# Designing a minibinder, substitution by substitution

The target is the dinitrogenase iron-molybdenum cofactor biosynthesis domain-containing protein.

Target sequence: MQKLAIPTNGEQVASHFGRCPEFTIVEIEGDEIVKQQVIENPGHKPGFLPRFLNEKGVDFILAGGMGRKAVNLFDENNIEVVTGATGEIDTVIKSYLANSLETEEDICDHDHDDHDCDH

Starting binder: SEFYERVLRAIRLEFRNAVRIVLETARPNRLRFRVYTSDGRRFLVRAFRKRDGGFSLRILALRPHHR

Backbone model:
């Protein structure tokens, strides 16, 4: 059983996990989705989000971009992080399940607190 | 462990051109590897123990990071 969180803006993967309006939560058993739902982002700073998602039973976050401090906080809450996801939510989920997802790893060592890396 | 060894064998069969396989995370029912291939590509491979005693793999290709 996997429970995956995807930062969501409309039908798209959000560029930043901490400022997205919603999260798409996908429960996967083997090769099948057993549940998919959208929940509101509680609107707090990213330090709160890893604990919030852990309490929802999330074990994996597939995000656009993330700072090193945020990655460490997710790790402390037993949530594995993959960065660099882009595109439509349904397409990303489909590609992930088909083992065809390609991501650009995007972790910034210069990020302080909740800010994205300066590119 | 037998789970680890079975998964590693499956990764070597899936990535015949692998030049480096690094275990990044190990839990009783989950493994995460980073796989480097001879053509310069990188992959994240996550393995999940199934209830029926088998396992499944989830593979993501990593694009080069430009910074």
């Amino acid at each position: 059983m996997q429970k995956l969180a995807i930062p969501t803006n409309g039908e798209q993967v959000a560029s930043h996990f901490g400022r997205c309006p919603e999260f798409t939560i996908v429960e996967i058993e083997g090769d099948e989705i057993v549940k998919q739902q959208v929940i509101e982002n509680p609107g707090h700073k990213p330090g709160f989000l890893p604990r919030f998602l852990n309490e929802k039973g999330v074990d994996f976050i597939l995000a656009g971009g993330m700072g090193r401090k945020a990655v460490n906080l997710f790790d402390e809450n037993n949530i594995e992080v993959v960065t660099g996801a882009t595109g439509e939510i349904d397409t990303v989920i489909k590609s992930y399940l088909a083992n065809s997802l390609e991501t650009e790893e995007d972790i910034c060592d210069h990020d302080h607190d909740d800010h994205d890396c300066d590119h | 462990s037998e789970f680890y060894e079975r998964v590693l064998r499956a990764i070597r069969l899936e990535f015949r051109n692998a030049v480096r396989i690094v275990l990044e995370t190990a839990r009783p029912n989950r493994l995460r590897f980073r796989v480097y291939t001879s053509d310069g590509r990188r992959f994240l491979v996550r393995a999940f123990r199934k209830r029926d005693g088998g396992f499944s793999l989830r593979i993501l290709a990593l694009r080069p990071h430009h910074r």

Every structure and binding outcome here comes from prediction, not measurement.

1. Does T to R at position 25 reduce binding to the target? No, predicted binding holds, and the starting design remains the baseline, the best design so far. On the binder's first strand, T25 only grazes target E80, whereas arginine forms a salt bridge with target D75. Binder R30 and R41 also gain contacts, but binder R32 loses a hydrogen bond, so the effects may cancel.

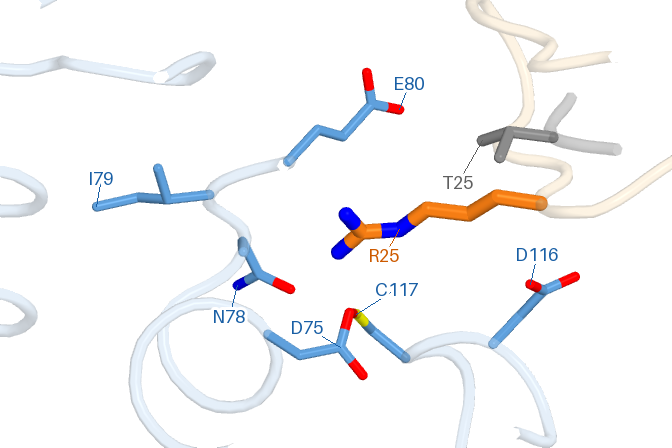
T to R at position 25, with the old side chain gray, the new one orange, and target residues including D75 and E80 blue. Dashes in these pictures mark polar contacts in a single prediction; the discussion ignores those that don't recur across predictions.

2. Are R to I at position 30 and L to A at position 62 likely to strengthen binding? No, they are predicted to weaken it and are dropped. R30, on the binder's second strand, pairs with target D59, while L62, on its fourth, skims target T103. The variant cannot be placed reliably on the target. Losing the salt bridge is a plausible cause, though neither substitution is tested alone.

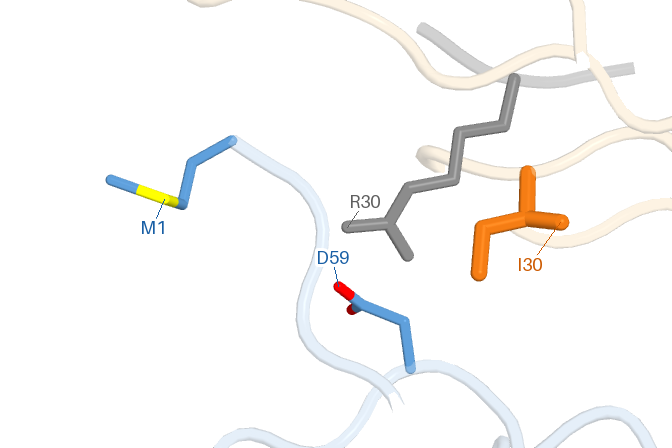
R to I at position 30, with target M1 and D59.

3. With R to F at position 46, does the binder hold the target more tightly or more loosely? More tightly, by prediction, and this becomes the baseline. The third-strand arginine lies against target F60 and makes polar contacts with E80 and Y96. Phenylalanine instead rests on target F60, E80 and V82, while binder R30 takes up a salt bridge with E80. This largely nonpolar patch seems to prefer a ring to a charge.

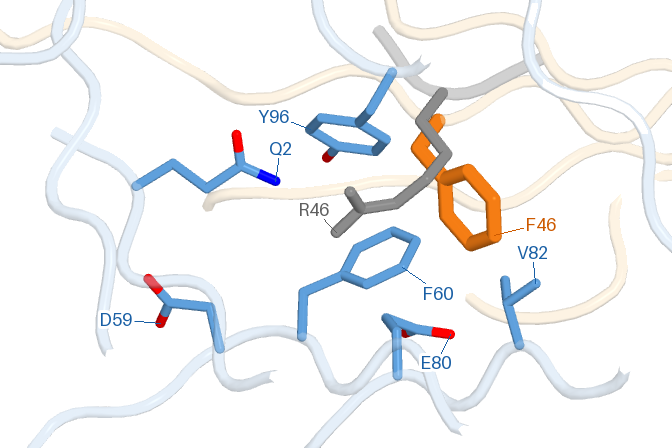
R to F at position 46, with target F60, E80, V82 and Y96.

4. Do L to S at position 62 and P to R at position 64 reduce binding? No, modelled binding holds, and the baseline stays. Serine gives up leucine's contact with target E105 and only brushes T103. Binder position 64, in a loop, makes no lasting contact with either side chain.

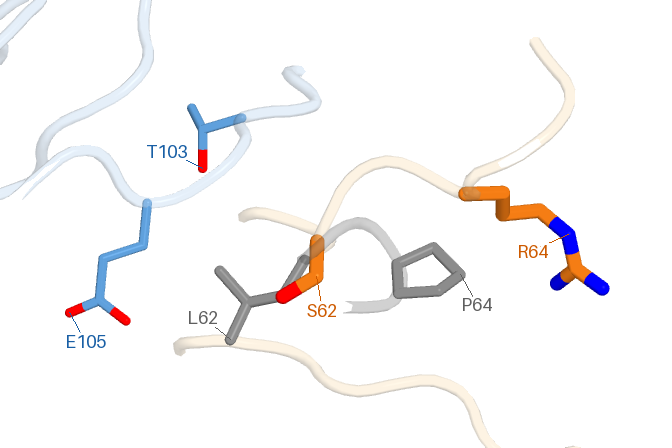
L to S at position 62 and P to R at position 64, with target T103 and E105.

5. Is R to E at position 51 likely to strengthen binding? No, it is predicted to be neutral and is not kept. This loop arginine pairs with target E29 in the starting design, but has no stable partner in the current baseline. Glutamate finds none either, which may be why the charge reversal is tolerated.

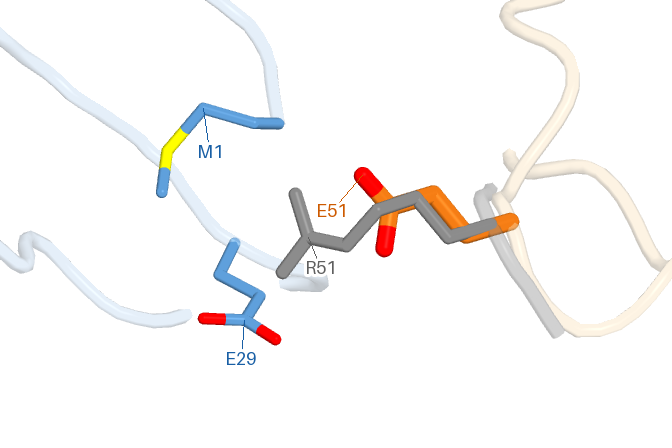
R to E at position 51, with target M1 and E29.

6. Would you expect I to E at position 59 to make binding tighter or looser? Neither; the prediction is about the same, so isoleucine stays. Both fourth-strand residues lean on target N99 and hydrogen-bond to it through their backbone, an interaction that needs no particular side chain.

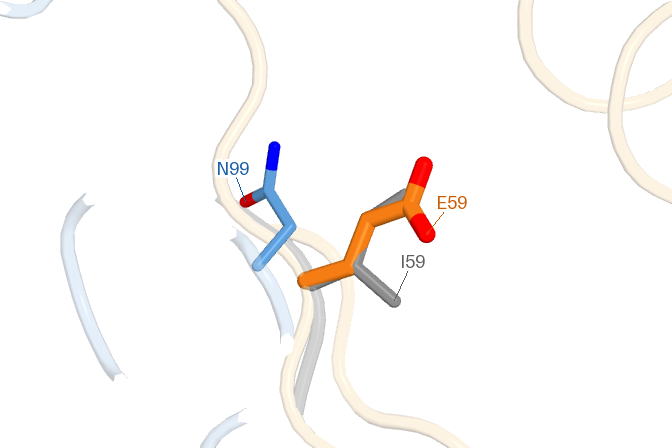
I to E at position 59, with target N99.

7. Do R to N at position 63 and H to A at position 65 reduce binding? No, computed binding holds, and the baseline is unchanged. In the binder's tail, asparagine loses arginine's salt bridge to target E104 but keeps the packing and the backbone hydrogen bond to T103. Alanine removes only a glancing contact with target D106. The backbone pairing may matter more here than the charge.

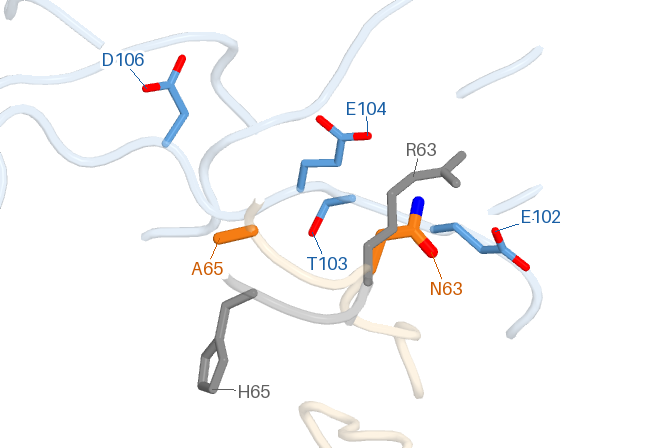
R to N at position 63 and H to A at position 65, with target T103, E104 and D106.

8. Are R to K at position 30 and L to I at position 60 likely to strengthen binding? Yes, the prediction improves, and both join the baseline. Lysine gives up arginine's salt bridges to target D59 and E80, but hydrogen-bonds to the backbone of D59 as well as N78. On the fourth strand, leucine contacts target L101, whereas isoleucine nestles among V82, Y96, L101 and T103. Its shape may fit this hydrophobic patch better, though either substitution could be responsible.

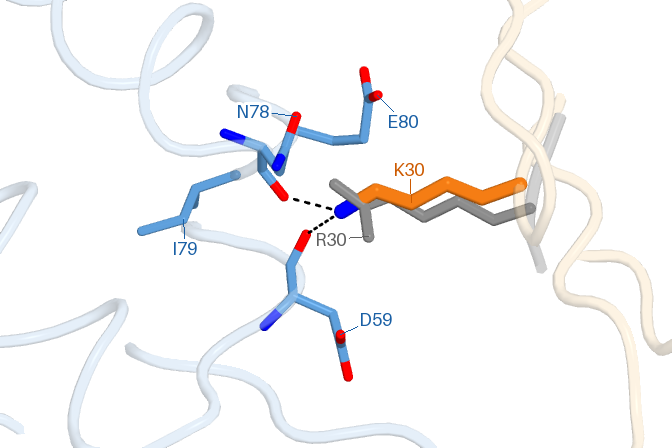
R to K at position 30, with target D59, N78 and E80.

9. With K to R at position 30 and I to F at position 60, is binding tighter or looser than the baseline's? Far looser, by prediction, so neither is kept. Arginine regains its salt bridge to target E80 but loses the hydrogen bond to D59. Phenylalanine reaches target F60 and leaves T103, while binder R58 loses its hydrogen bond to target L97. Since earlier baselines tolerate arginine at position 30, the bulky ring is the likelier cause.

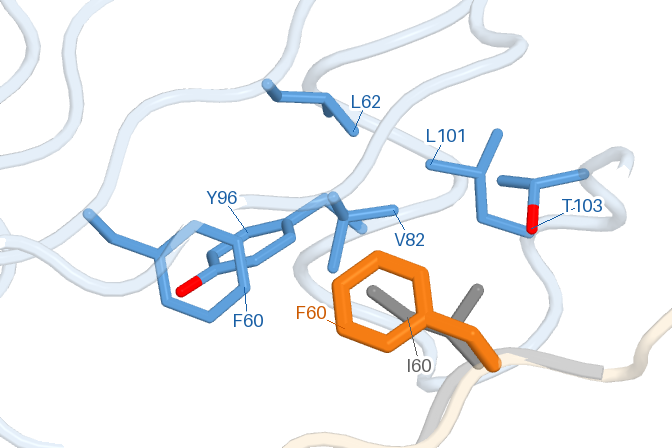
I to F at position 60, with target F60, V82, Y96, L101 and T103.

10. Do S to T at position 56 and A to E at position 61 reduce binding? No, they increase predicted binding, and both enter the baseline. On the fourth strand, position 56 has no persistent target contact before or after. Glutamate preserves alanine's backbone pairing with target L101 and T103, but sits near the like-charged E102. Binder L57 gains a backbone hydrogen bond to target N99, which may help; the substituted residues' own contacts do not explain the gain.

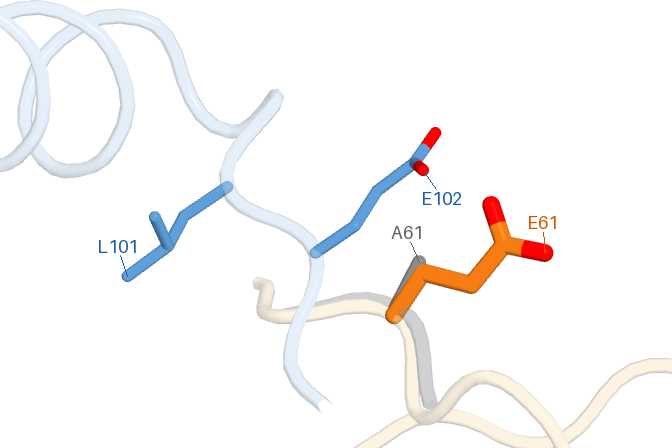
A to E at position 61, with target L101 and E102.

11. Is F to Y at position 46 likely to strengthen binding? No, it is predicted to weaken it greatly, and phenylalanine stays. Tyrosine still lies on target F60, E80 and V82, but binder K30 and R32 lose hydrogen bonds to the target's backbone, and binder I60 shifts from target T103 to F60. The added hydroxyl may be hard to bury without disturbing the surrounding interface.

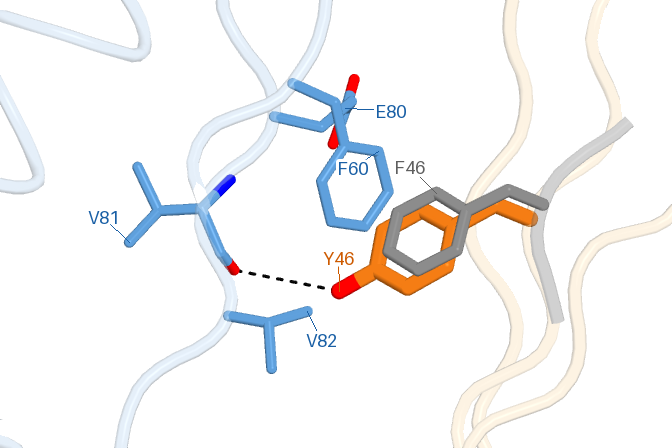
F to Y at position 46, with target F60, E80 and V82.

12. Can you tell whether K to S at position 30 and R to E at position 58 tighten or loosen binding? They loosen it sharply in the prediction and are discarded. No dependable bound arrangement emerges. Serine is probably too short for lysine's hydrogen bonds to target D59 and N78. On the fourth strand, binder R58 pairs with target D31, bonds to the backbone of G30 and L97, and lies along Y96 and L97, so glutamate there could be repelled by D31. Either substitution may contribute.

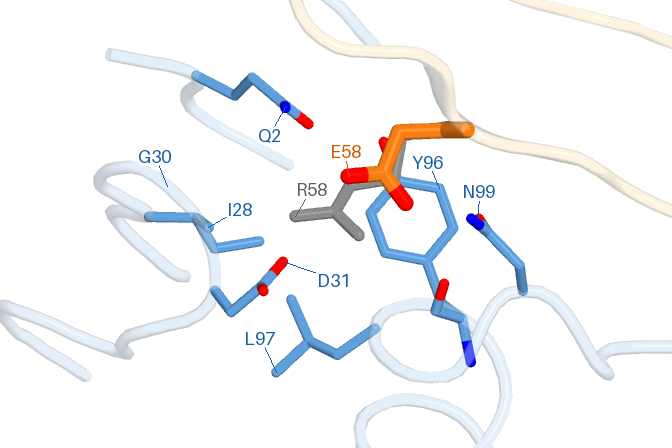
R to E at position 58, overlaid on the baseline's pose, with target G30, D31, Y96 and L97.

13. Do I to K at position 60 and L to F at position 62 reduce binding? Yes, predicted binding falls steeply, and the baseline stands. Isoleucine fills the hydrophobic patch around target V82 and L101, and leucine rests against E105, but the variant's placement is too uncertain to assign contacts. Burying a charged lysine is probably costly, although the new ring may also play a part.

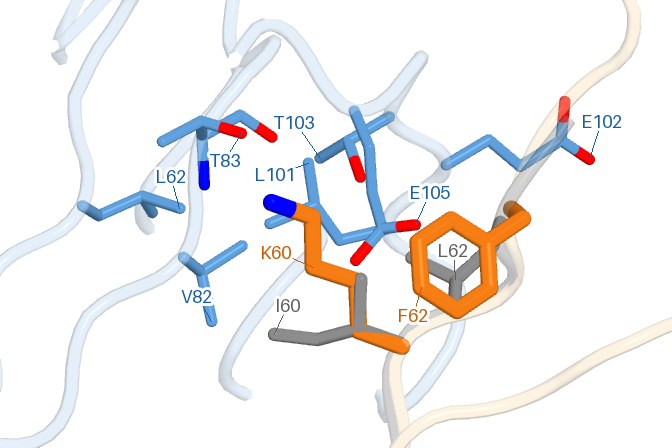
I to K at position 60 and L to F at position 62, overlaid on the baseline's pose, with target V82, L101, T103 and E105.

14. Are R to Y at position 27 and K to N at position 30 likely to strengthen binding? No, modelled binding is much weaker, and both are dropped. On the binder's first strand, R27 forms salt bridges with target D75 and E80 and hydrogen bonds with D75 and N78; tyrosine merely sits against N78. Asparagine loses lysine's hydrogen bonds and scarcely reaches target E80. This acidic region appears to favor long, positive side chains.

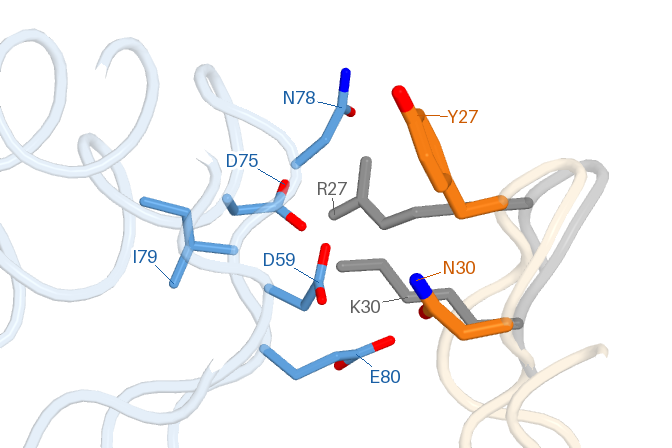
R to Y at position 27 and K to N at position 30, with target D59, D75, N78 and E80.

15. With R to P at position 32 and L to H at position 57, does the binder hold more tightly or more loosely? Much more loosely, by prediction, so the baseline remains. Proline touches target E80 but loses arginine's salt bridge to it and the hydrogen bond to the V81 backbone. Lacking an amide hydrogen, it may also disrupt the binder's second strand. Histidine loses leucine's backbone hydrogen bond to target N99, so the cost may be shared.

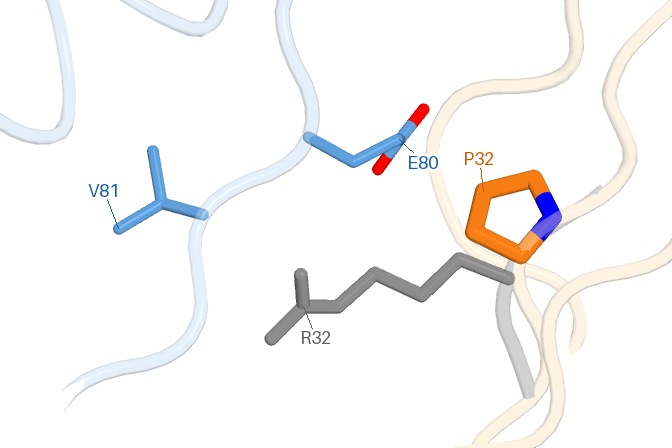
R to P at position 32, with target E80 and V81.

16. Does L to I at position 57 reduce binding? No, computed binding holds, and the baseline keeps leucine. Isoleucine, which generally suits strands, preserves the backbone hydrogen bond to target N99. Binder H65 gains a contact with target E105, without evident benefit.

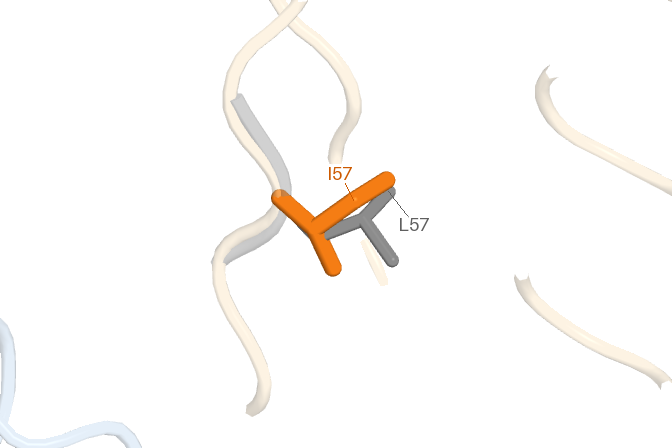
L to I at position 57, with no target residue near enough to be drawn.

The best design overall comes from trial 10 and is predicted to bind far better than the start. It carries R to K at position 30, R to F at 46, S to T at 56, L to I at 60 and A to E at 61.

Final binder: SEFYERVLRAIRLEFRNAVRIVLETARPNKLRFRVYTSDGRRFLVFAFRKRDGGFTLRIIELRPHHR

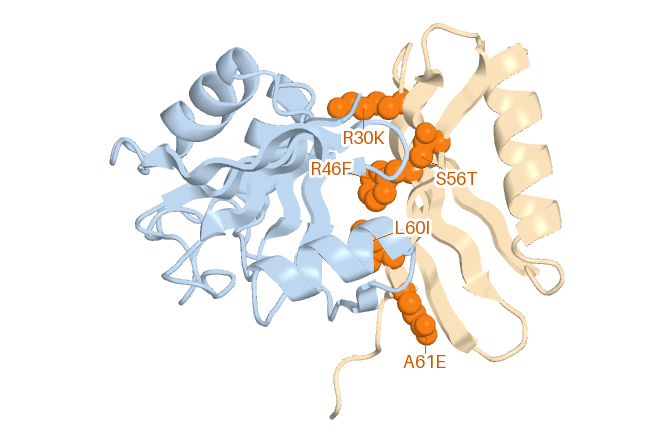
The final complex, with the target pale blue, the binder pale orange, and side chains that differ from the start as orange spheres.

For this target, the predictions favor a closely fitted nonpolar center: phenylalanine at binder position 46 against target F60 and V82, and isoleucine at 60 among target V82, Y96 and L101. Around it they favor long, positive side chains, with binder R27, K30 and R32 facing target D59, D75, N78 and E80, and binder R58 facing target D31. Apart from position 46, these preferences rest on paired substitutions and are less certain.

The binder's fourth strand and tail make backbone hydrogen bonds with target N99, L101 and T103, and positions 57, 59, 61 and 63 accept the substitutions tried that preserve those bonds. The predictions argue against tyrosine at binder position 46 and, more tentatively, against a ring or a charge at 60, short or nonpolar side chains at 30, loss of positive charge at 27 or 58, and proline at 32.